User: The target is a phage head morphogenesis domain-containing protein from Clostridia: MNDKTFSAYVTTLDELNVLTSTSYYTASGKDMTSKVNQIADDLLSLLIKAYQQGIVATADMLAYDLTVDTDSMYDAIFMVIDGKTFEDRVADHVTAGDLAGLQTLAESEYHRVFNAAEEDGAYVFQSERGLGVSKKWVTVRDEKVRDTHKYLEGMSVALDEEFYTFDGDHAARPGGFTKAENNVNCRCVLQFETDTSQD

The starting design is a 77-residue minibinder: PRPASSRRTNEEDNKRVAELSFLAIQMAFLSGKMSFESVRRDGALRALLESMKSDTEQFAPEKGKELEAFLERERRK

Structure prediction before any mutation:
Amino acid sequence: MNDKTFSAYVTTLDELNVLTSTSYYTASGKDMTSKVNQIADDLLSLLIKAYQQGIVATADMLAYDLTVDTDSMYDAIFMVIDGKTFEDRVADHVTAGDLAGLQTLAESEYHRVFNAAEEDGAYVFQSERGLGVSKKWVTVRDEKVRDTHKYLEGMSVALDEEFYTFDGDHAARPGGFTKAENNVNCRCVLQFETDTSQD
Amino acid sequence: PRPASSRRTNEEDNKRVAELSFLAIQMAFLSGKMSFESVRRDGALRALLESMKSDTEQFAPEKGKELEAFLERERRK
């Protein structure tokens, strides 16, 4: 990953709390339905930015211009998790007056969408170039890295393979585990390598 | 199929990000959470201001002009 691209990703995570609270408070004079809709629309735009940043990060790592269709982006953003889209979860937090929960949601969804975009871009590269691509699990290298993810640091698998936790959970990418407890506060990302050196 | 109500143009999303970043800076200065003195002393606050300012300028240049005028007024107190 390009150091500038990774730094931009981390900076965007740091600003998410500010942008989310700004959205929440600027909607405060509206009725509840309008407030929920405006906040959801604002967060959607932030998730679209997350997807775009994931594509840029992958393009930089692979030194290849990438275009990923908007259908793939919306599939990632509107993935149903435990019966709810991100918009359903925004409504839950906003109607409860739970700004802290809304900020946590924005951060985890940004992370999930960013990593989905990285993997989508890698698949496009592999398909268009006909080169083997491997994905490597990389921690953000802060004190918040949980024990179950430390084993994954530096582990590299093929794009069509998955990562496994000791409790038997699995994911194609960071933020993609089946159990919410394995995704909460995860800040890991993927790095990609091509297999051209083995030719 | 994806919900039709959730599909927007890149221009609409870029505009929302620019508006959100612009408002975030205004609220931070007007509430006293950010000032040019605090930005000068705290590199993390400076990086945050520059990131939000960059988002505003990148996605809506006309908002970027408004933001610069606002910041100039705040620089005078």
């Amino acid at each position: 990953m390009n150091d500038k691209t990774f730094s931009a990703y981390v900076t965007t995570l740091d600003e998410l709390n500010v942008l989310t609270s700004t959205s929440y408070y600027t909607a405060s004079g509206k009725d509840m339905t309008s407030k929920v809709n405006q906040i959801a629309d604002d967060l959607l735009s932030l998730l679209i930015k997350a997807y775009q940043q994931g594509i840029v990060a992958t393009a930089d790592m692979l030194a290849y211009d990438l275009t990923v269709d908007t259908d793939s982006m919306y599939d990632a953003i509107f993935m149903v998790i435990d019966g709810k889209t991100f918009e359903d979860r925004v409504a839950d937090h906003v109607t409860a007056g739970d700004l802290a929960g809304l900020q946590t949601l924005a951060e985890s969804e940004y992370h999930r969408v960013f990593n989905a975009a990285e993997e989508d871009g890698a698949y496009v590269f592999q398909s268009e170039r006909g080169l083997g691509v491997s994905k490597k699990w990389v921690t953000v290298r802060d004190e918040k890295v949980r024990d179950t993810h430390k084993y994954l640091e530096g582990m590299s698998v093929a794009l069509d393979e998955e990562f496994y936790t000791f409790d038997g959970d699995h994911a194609a990418r960071p933020g993609g585990f089946t159990k919410a407890e394995n995704n909460v506060n995860c800040r890991c990302v993927l790095q990609f390598e091509t297999d051209t050196s083995q030719d | 199929p994806r919900p039709a109500s959730s599909r927007r143009t890149n221009e609409e999303d870029n505009k929302r990000v620019a508006e959100l970043s612009f408002l975030a800076i205004q609220m931070a200065f007007l509430s006293g959470k950010m000032s040019f003195e605090s930005v000068r002393r705290d590199g993390a606050l400076r990086a945050l201001l520059e990131s939000m300012k960059s988002d505003t300028e990148q996605f809506a240049p006309e908002k970027g002009k408004e933001l610069e005028a606002f910041l100039e007024r705040e620089r005078r107190k």

How does it sit on the target?

Reply: All structures and outcomes here are computed predictions, untested by experiment. The binder's first helix lies across target helices, with Asp13, Arg16 and Val17 around target Ser45, Leu20 against target Leu19 and Leu46, and Ala24 and Met27 on target Thr22. From the preceding loop, Arg7 and Arg8 form salt bridges with target Asp71 and Asp41, respectively. The binder's third helix brings Leu48, Ser51, Met52 and Asp55 around target Glu15.

User: Binder Thr56, in the third helix, has no steady contact with the target. Can the Thr56 to Ile variant out-bind the starting design?

Reply: No, it is predicted to fall far short, with no reliable placement on the target. The contacts do not explain why. The start remains the running best.

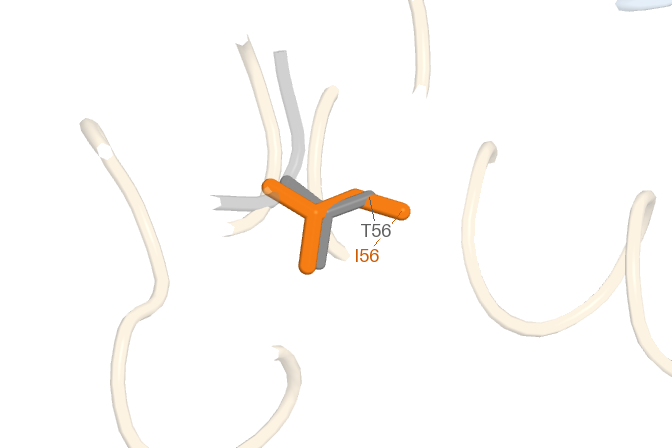
Thr56 to Ile on the earlier pose, with the old side chain gray and the new one orange; target residues, blue in other close-ups, are too distant to appear. Only one of the repeated predictions is pictured each time, with dashes for its possible hydrogen bonds; the text goes by what most predictions agree on, which may be fewer bonds.

User: Binder Leu48 rests against target Glu15. Tell me whether Leu48 to Glu leaves binding better or worse than the running best.

Reply: Far worse, by prediction, and no clear bound arrangement emerges. A carboxylate beside target Glu15 probably replaces packing with repulsion.

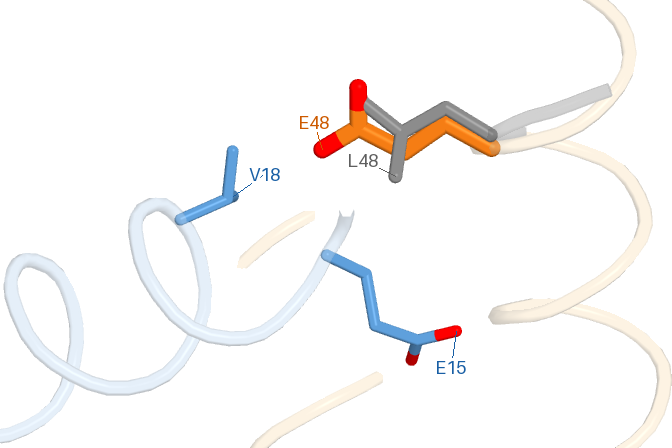
Leu48 to Glu on the earlier pose, with target Glu15 and Val18.

User: Binder Asp55 sits near the like charge of target Glu15 and forms a salt bridge with target Lys49. Does Asp55 to Tyr outperform the running best?

Reply: No, it is predicted to underperform badly, and its position on the target is uncertain. Losing the salt bridge and adding a bulky ring may outweigh any relief from repulsion.

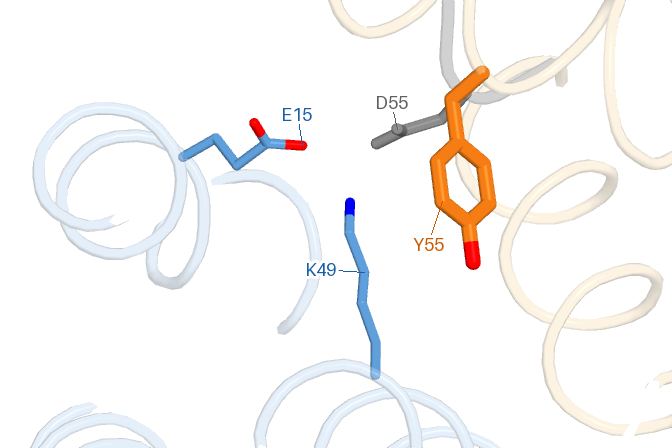
Asp55 to Tyr on the earlier pose, with target Glu15 and Lys49.

User: Binder Met52 lies against target Glu15 and Leu19. Is Met52 to Lys predicted to bind more strongly?

Reply: No, it appears to bind more weakly, with no dependable pose in the prediction. Lysine could in principle pair with glutamate, but its charge probably suits the nonpolar surface of target Leu19 poorly.

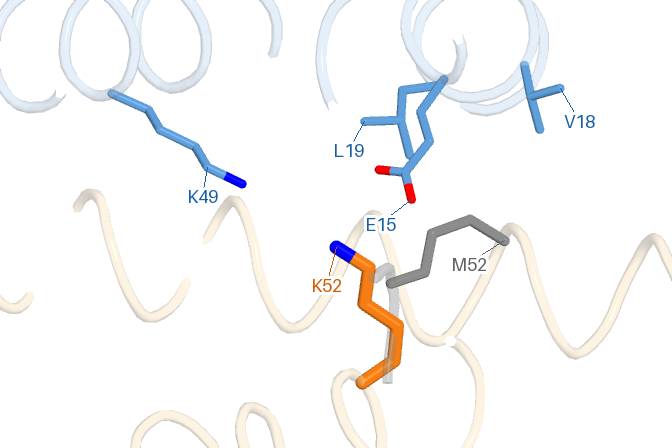
Met52 to Lys, with target Glu15, Val18, Leu19 and Lys49.

User: Binder Arg8 pairs with target Asp41, touches target Leu44, and hydrogen-bonds to target Ser45 and, through its backbone, target Tyr74. Can Arg8 to Glu out-bind the running best?

Reply: No, its predicted binding falls far short, and the binder cannot be placed with confidence. The reversed charge is probably repelled by target Asp41.

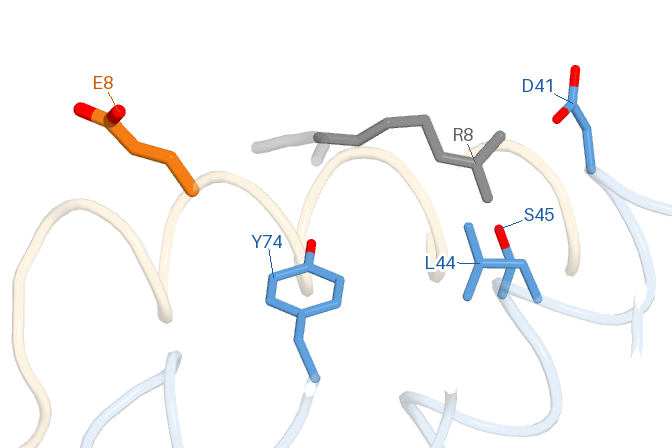
Arg8 to Glu on the earlier pose, with target Asp41, Leu44, Ser45 and Tyr74.

User: Binder Asn10, early in the first helix, only grazes target Gln52. Does Asn10 to Val leave binding better or worse?

Reply: Better, according to the prediction, so Val10 is carried forward in the new running best. It makes no steady target contact in this design, and binder Arg8 loses its backbone hydrogen bond to target Tyr74, so the contacts leave the gain unexplained.

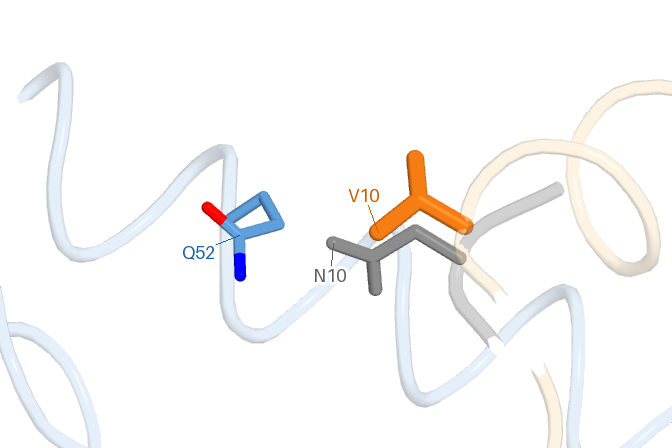
Asn10 to Val, with target Gln52.

User: In the binder's loop, Arg2 touches target Phe78 and pairs with target Glu87, while binder Ser51 hydrogen-bonds to target Glu15. Does Arg2 to Asp with Ser51 to Gln outperform the running best?

Reply: No, it underperforms by a wide predicted margin. Asp2 has no lasting contact, and Gln51 merely brushes target Thr11 and Glu15. Losing either the salt bridge or the hydrogen bond could be costly, but this design cannot separate them.

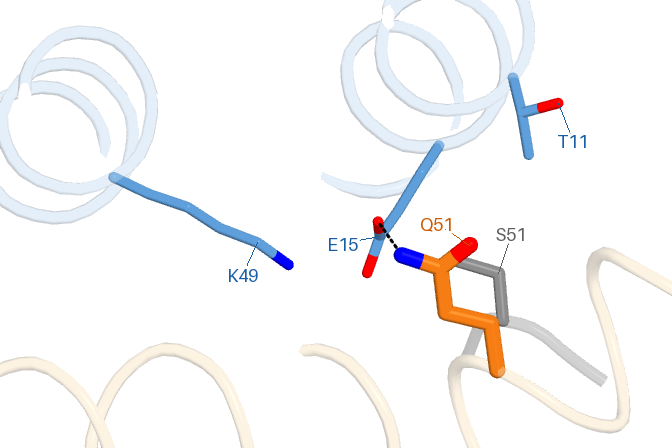
Ser51 to Gln, with target Thr11, Glu15 and Lys49.

User: Ser51 to Lys alone replaces that same hydrogen-bond partner of target Glu15. Is it predicted to bind more strongly?

Reply: No, modelled binding is weaker, although Lys51 forms a salt bridge with target Glu15. The site may prefer a short polar side chain, since a long, flexible one costs more to hold in place.

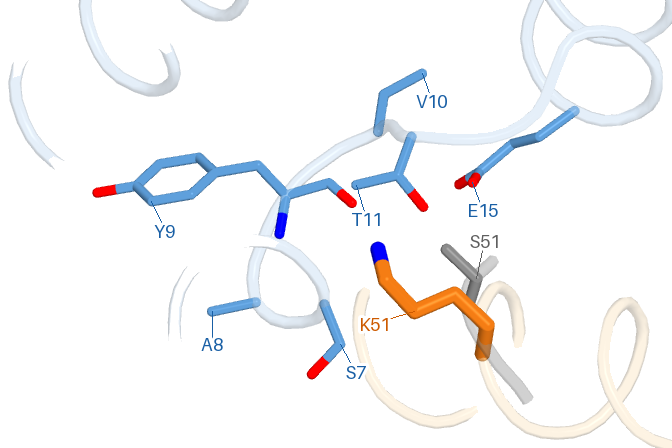
Ser51 to Lys, with target residues including Tyr9, Thr11 and Glu15.

User: In the running best, binder Leu20 nestles against target Leu19, Thr22 and Ser23. Can Leu20 to Arg out-bind it?

Reply: No, it is expected to fall far short, and no trustworthy pose results. This snug patch probably cannot accommodate a long, charged side chain.

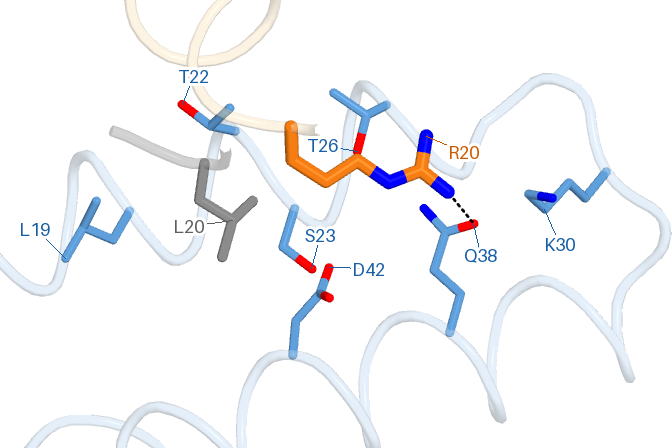
Leu20 to Arg, with target residues including Leu19, Thr22, Ser23 and Asp42.

User: Binder Ala24, one turn from Leu20, shares its contact with target Thr22. Tell me whether Leu20 to Ile with Ala24 to Leu leaves binding better or worse.

Reply: Much worse in the prediction, with the bound arrangement unresolved. Both substitutions stay nonpolar, so shape is the likelier problem: isoleucine branches nearer the backbone, and leucine is much larger than alanine. Either could be responsible.

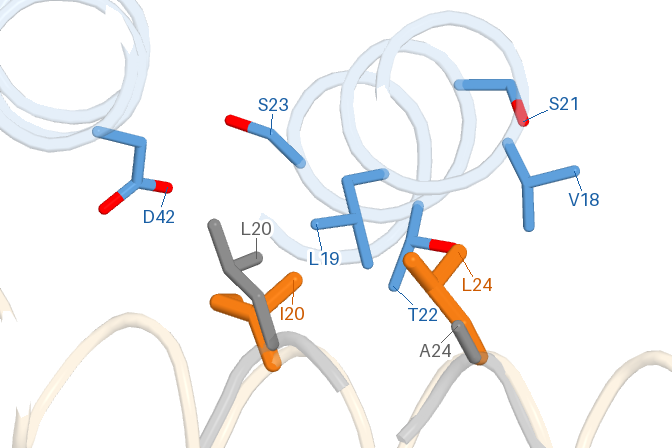
Leu20 to Ile and Ala24 to Leu on the earlier pose, with target residues including Val18, Leu19, Thr22 and Ser23.

User: Does Ala24 to Leu alone, at that contact with target Thr22, outperform the running best?

Reply: No, it too is predicted to underperform severely, again without a reliable pose. The helices probably approach too closely here for leucine. This substitution suffices for a large loss, leaving the effect of binder Ile20 unknown.

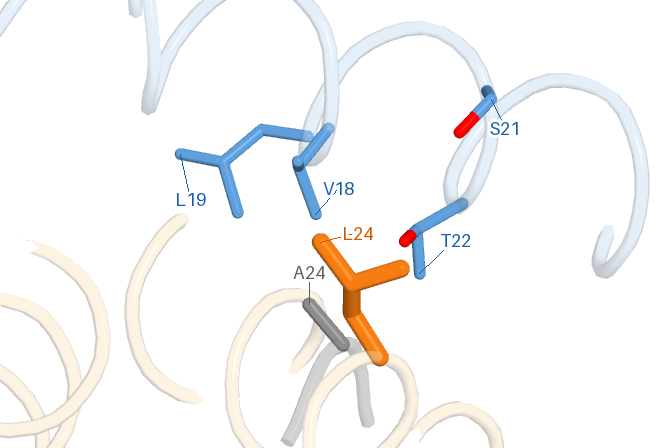
Ala24 to Leu on the earlier pose, with target Val18, Leu19, Ser21 and Thr22.

User: Binder Met52 touches only target Glu15 in the running best. Is Met52 to Phe predicted to bind more strongly?

Reply: Yes, modelled binding is stronger, and Phe52 joins Val10 in the running best. The ring covers target Glu15, Val18 and Leu19, so it probably buries more of this largely nonpolar patch than the slender methionine does.

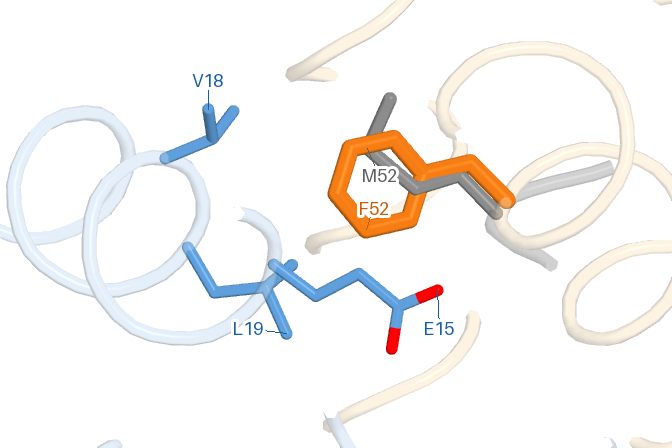
Met52 to Phe, with target Glu15, Val18 and Leu19.

User: Binder Arg16 leans on target Asp41 and Ser45 and forms a salt bridge with target Asp42. Can Arg16 to Leu out-bind the running best?

Reply: No, the prediction puts it far short. Leu16 hardly reaches target Ser45, and although binder Arg7 regains contact with target Asp71 and Tyr74, that does not compensate. The acidic patch seems to need the positive charge at position 16.

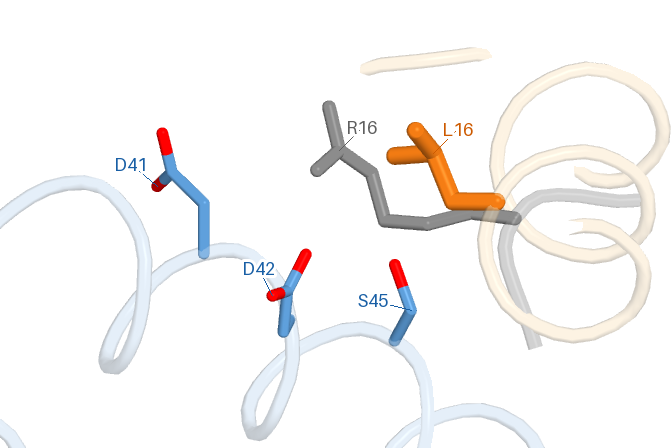
Arg16 to Leu, with target Asp41, Asp42 and Ser45.

User: Binder Pro1, at the loop's tip, has no steady contact, while binder Asp13 hydrogen-bonds to target Ser45 and lies against it and target Ile48. Does Pro1 to Glu with Asp13 to Arg leave binding better or worse?

Reply: Far worse, as computed, with no convincing placement. Arginine crowding the target helix is a plausible cause, though the two substitutions are not tested separately.

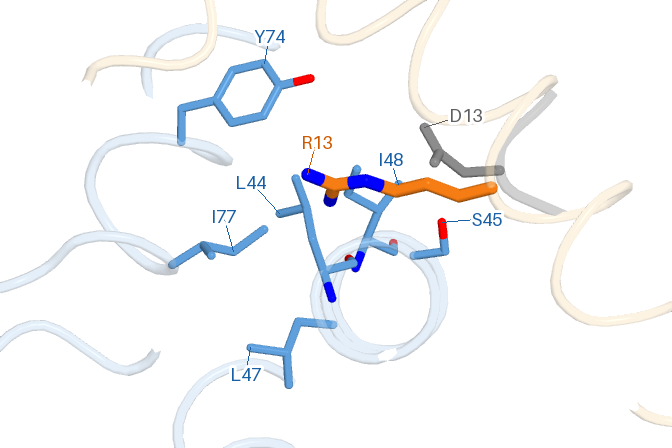
Asp13 to Arg on the earlier pose, with target residues including Leu44, Ser45, Ile48 and Tyr74.

User: Binder Phe52 spans target Glu15, Val18 and Leu19. Does Phe52 to Leu outperform the running best?

Reply: No, it is predicted to underperform. Leu52 keeps target Glu15 and Leu19 but misses Val18, suggesting that the ring's reach matters as well as its nonpolar character. Elsewhere, binder Arg7 picks up target Asp71 and Tyr74, and binder Asp13 loses target Ile48.

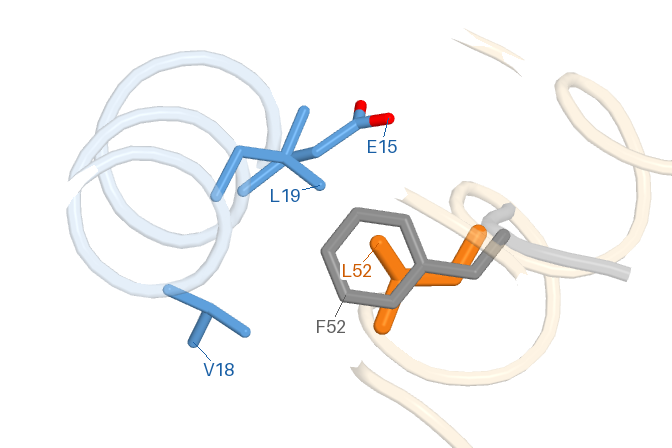
Phe52 to Leu, with target Glu15, Val18 and Leu19.

User: Binder Asp13 meets target Ser45 and Ile48, and its neighbor Asn14 just skims target Gln52. Is Asp13 to Ala with Asn14 to Tyr predicted to bind more strongly?

Reply: Yes, computed binding is stronger, and both substitutions enter the running best. Ala13 keeps the packing without the hydrogen bond, while Tyr14 lies against target Phe6, Lys49 and Gln52. Binder Arg7 gains target Asp71 and Tyr74, and binder Arg8 gains target Ile48, though binder Arg16 leaves target Asp41. The ring's broader surface and alanine's preference for helices may both help, but neither can be credited alone.

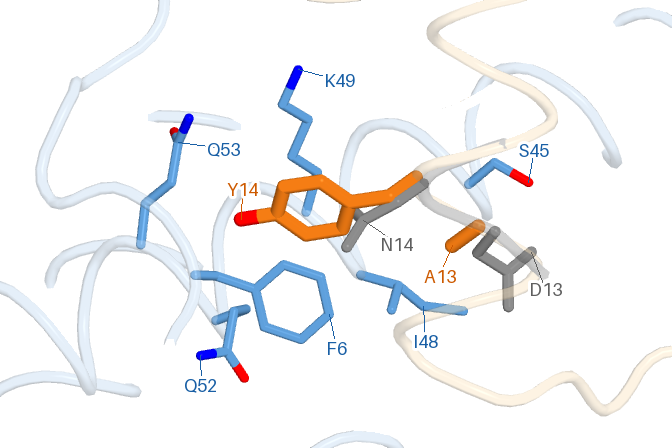
Asp13 to Ala and Asn14 to Tyr, with target residues including Phe6, Ser45, Ile48, Lys49 and Gln52.

User: Binder Arg8 now pairs with target Asp41, touches target Ile48 and hydrogen-bonds to target Ser45 and Tyr74. Can Arg8 to Leu out-bind the running best?

Reply: No, the prediction is roughly a tie, so Arg8 stays. Leu8 keeps the contact with target Ile48 and the backbone bond to target Tyr74. Binder Arg16 regains target Asp41, and binder Leu20 regains target Leu19 and Thr22. The salt bridge thus looks dispensable, which suggests that glutamate's problem here is its negative charge.

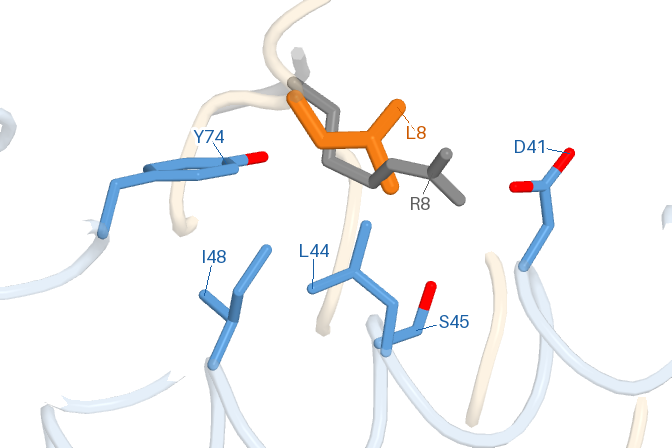
Arg8 to Leu, with target Asp41, Leu44, Ser45, Ile48 and Tyr74.

User: Binder Ala13 sits on target Ser45 and Ile48, and binder Leu23 lightly brushes target Thr22 and Thr26. Tell me whether Ala13 to Thr with Leu23 to Pro leaves binding better or worse.

Reply: Far worse, by prediction. Thr13 keeps the same partners and Pro23 touches target Thr22, but binder Val10 loses contacts it has by now with target Ile48 and Val68, and binder Val17 loses target Lys49. Proline may distort the first helix, although threonine, also less suited to helices than alanine, could contribute.

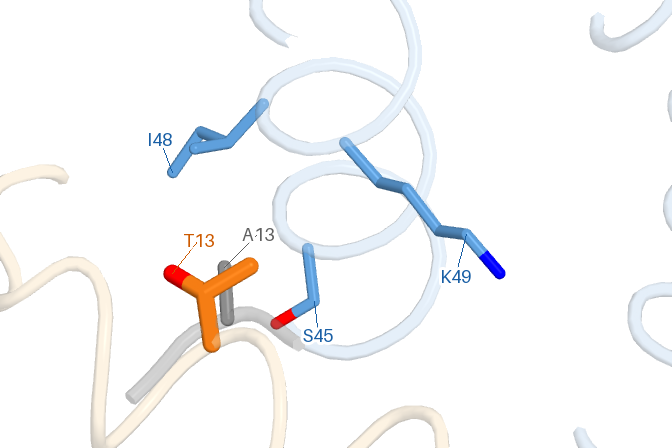
Ala13 to Thr, with target Ser45, Ile48 and Lys49.

User: Which design is best overall?

Reply: The one combining Asn10 to Val, Asp13 to Ala, Asn14 to Tyr and Met52 to Phe. It is predicted to bind far better than the start, with a confidently modelled interface.

Its sequence is: PRPASSRRTVEEAYKRVAELSFLAIQMAFLSGKMSFESVRRDGALRALLESFKSDTEQFAPEKGKELEAFLERERRK

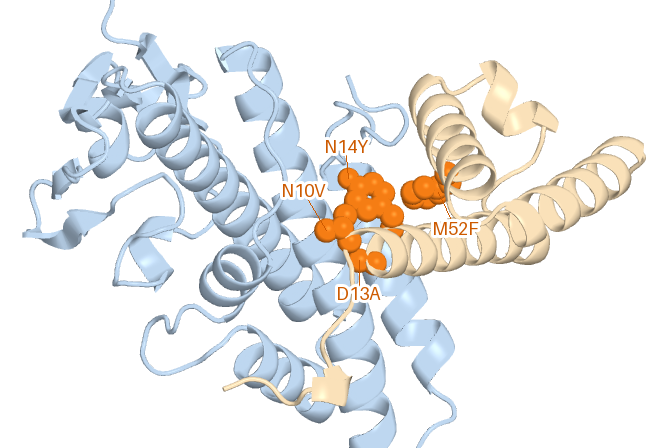
The whole final complex, with the target pale blue, the binder pale orange and the side chains that differ from the start as orange spheres.

User: What does this target want from a binder?

Reply: The predictions favor closely fitted nonpolar packing flanked by matching charges. On the binder's first helix, that means Leu20 near target Ser23, a small Ala24 against target Thr22, and a positive Arg16 facing target Asp42. Small Ala13 and aromatic Tyr14 are favored as a pair, along with Val10, which in the final design touches target Phe6, Ile48, Gln52 and Val68.

On the binder's third helix, they favor an aromatic Phe52 over target Val18 and Leu19, nonpolar Leu48 and short, polar Ser51 beside target Glu15, and acidic Asp55 opposite target Lys49. Binder Thr56 is preferred to isoleucine for reasons the contacts do not reveal, and loop position 8 accepts arginine or leucine.

They disfavor negative charge at binder positions 8 and 48, positive charge at 20, 51 and 52, and bulk at 24. Less certainly, since each comes paired with another substitution, they also argue against a large residue at 13 and proline within the first helix.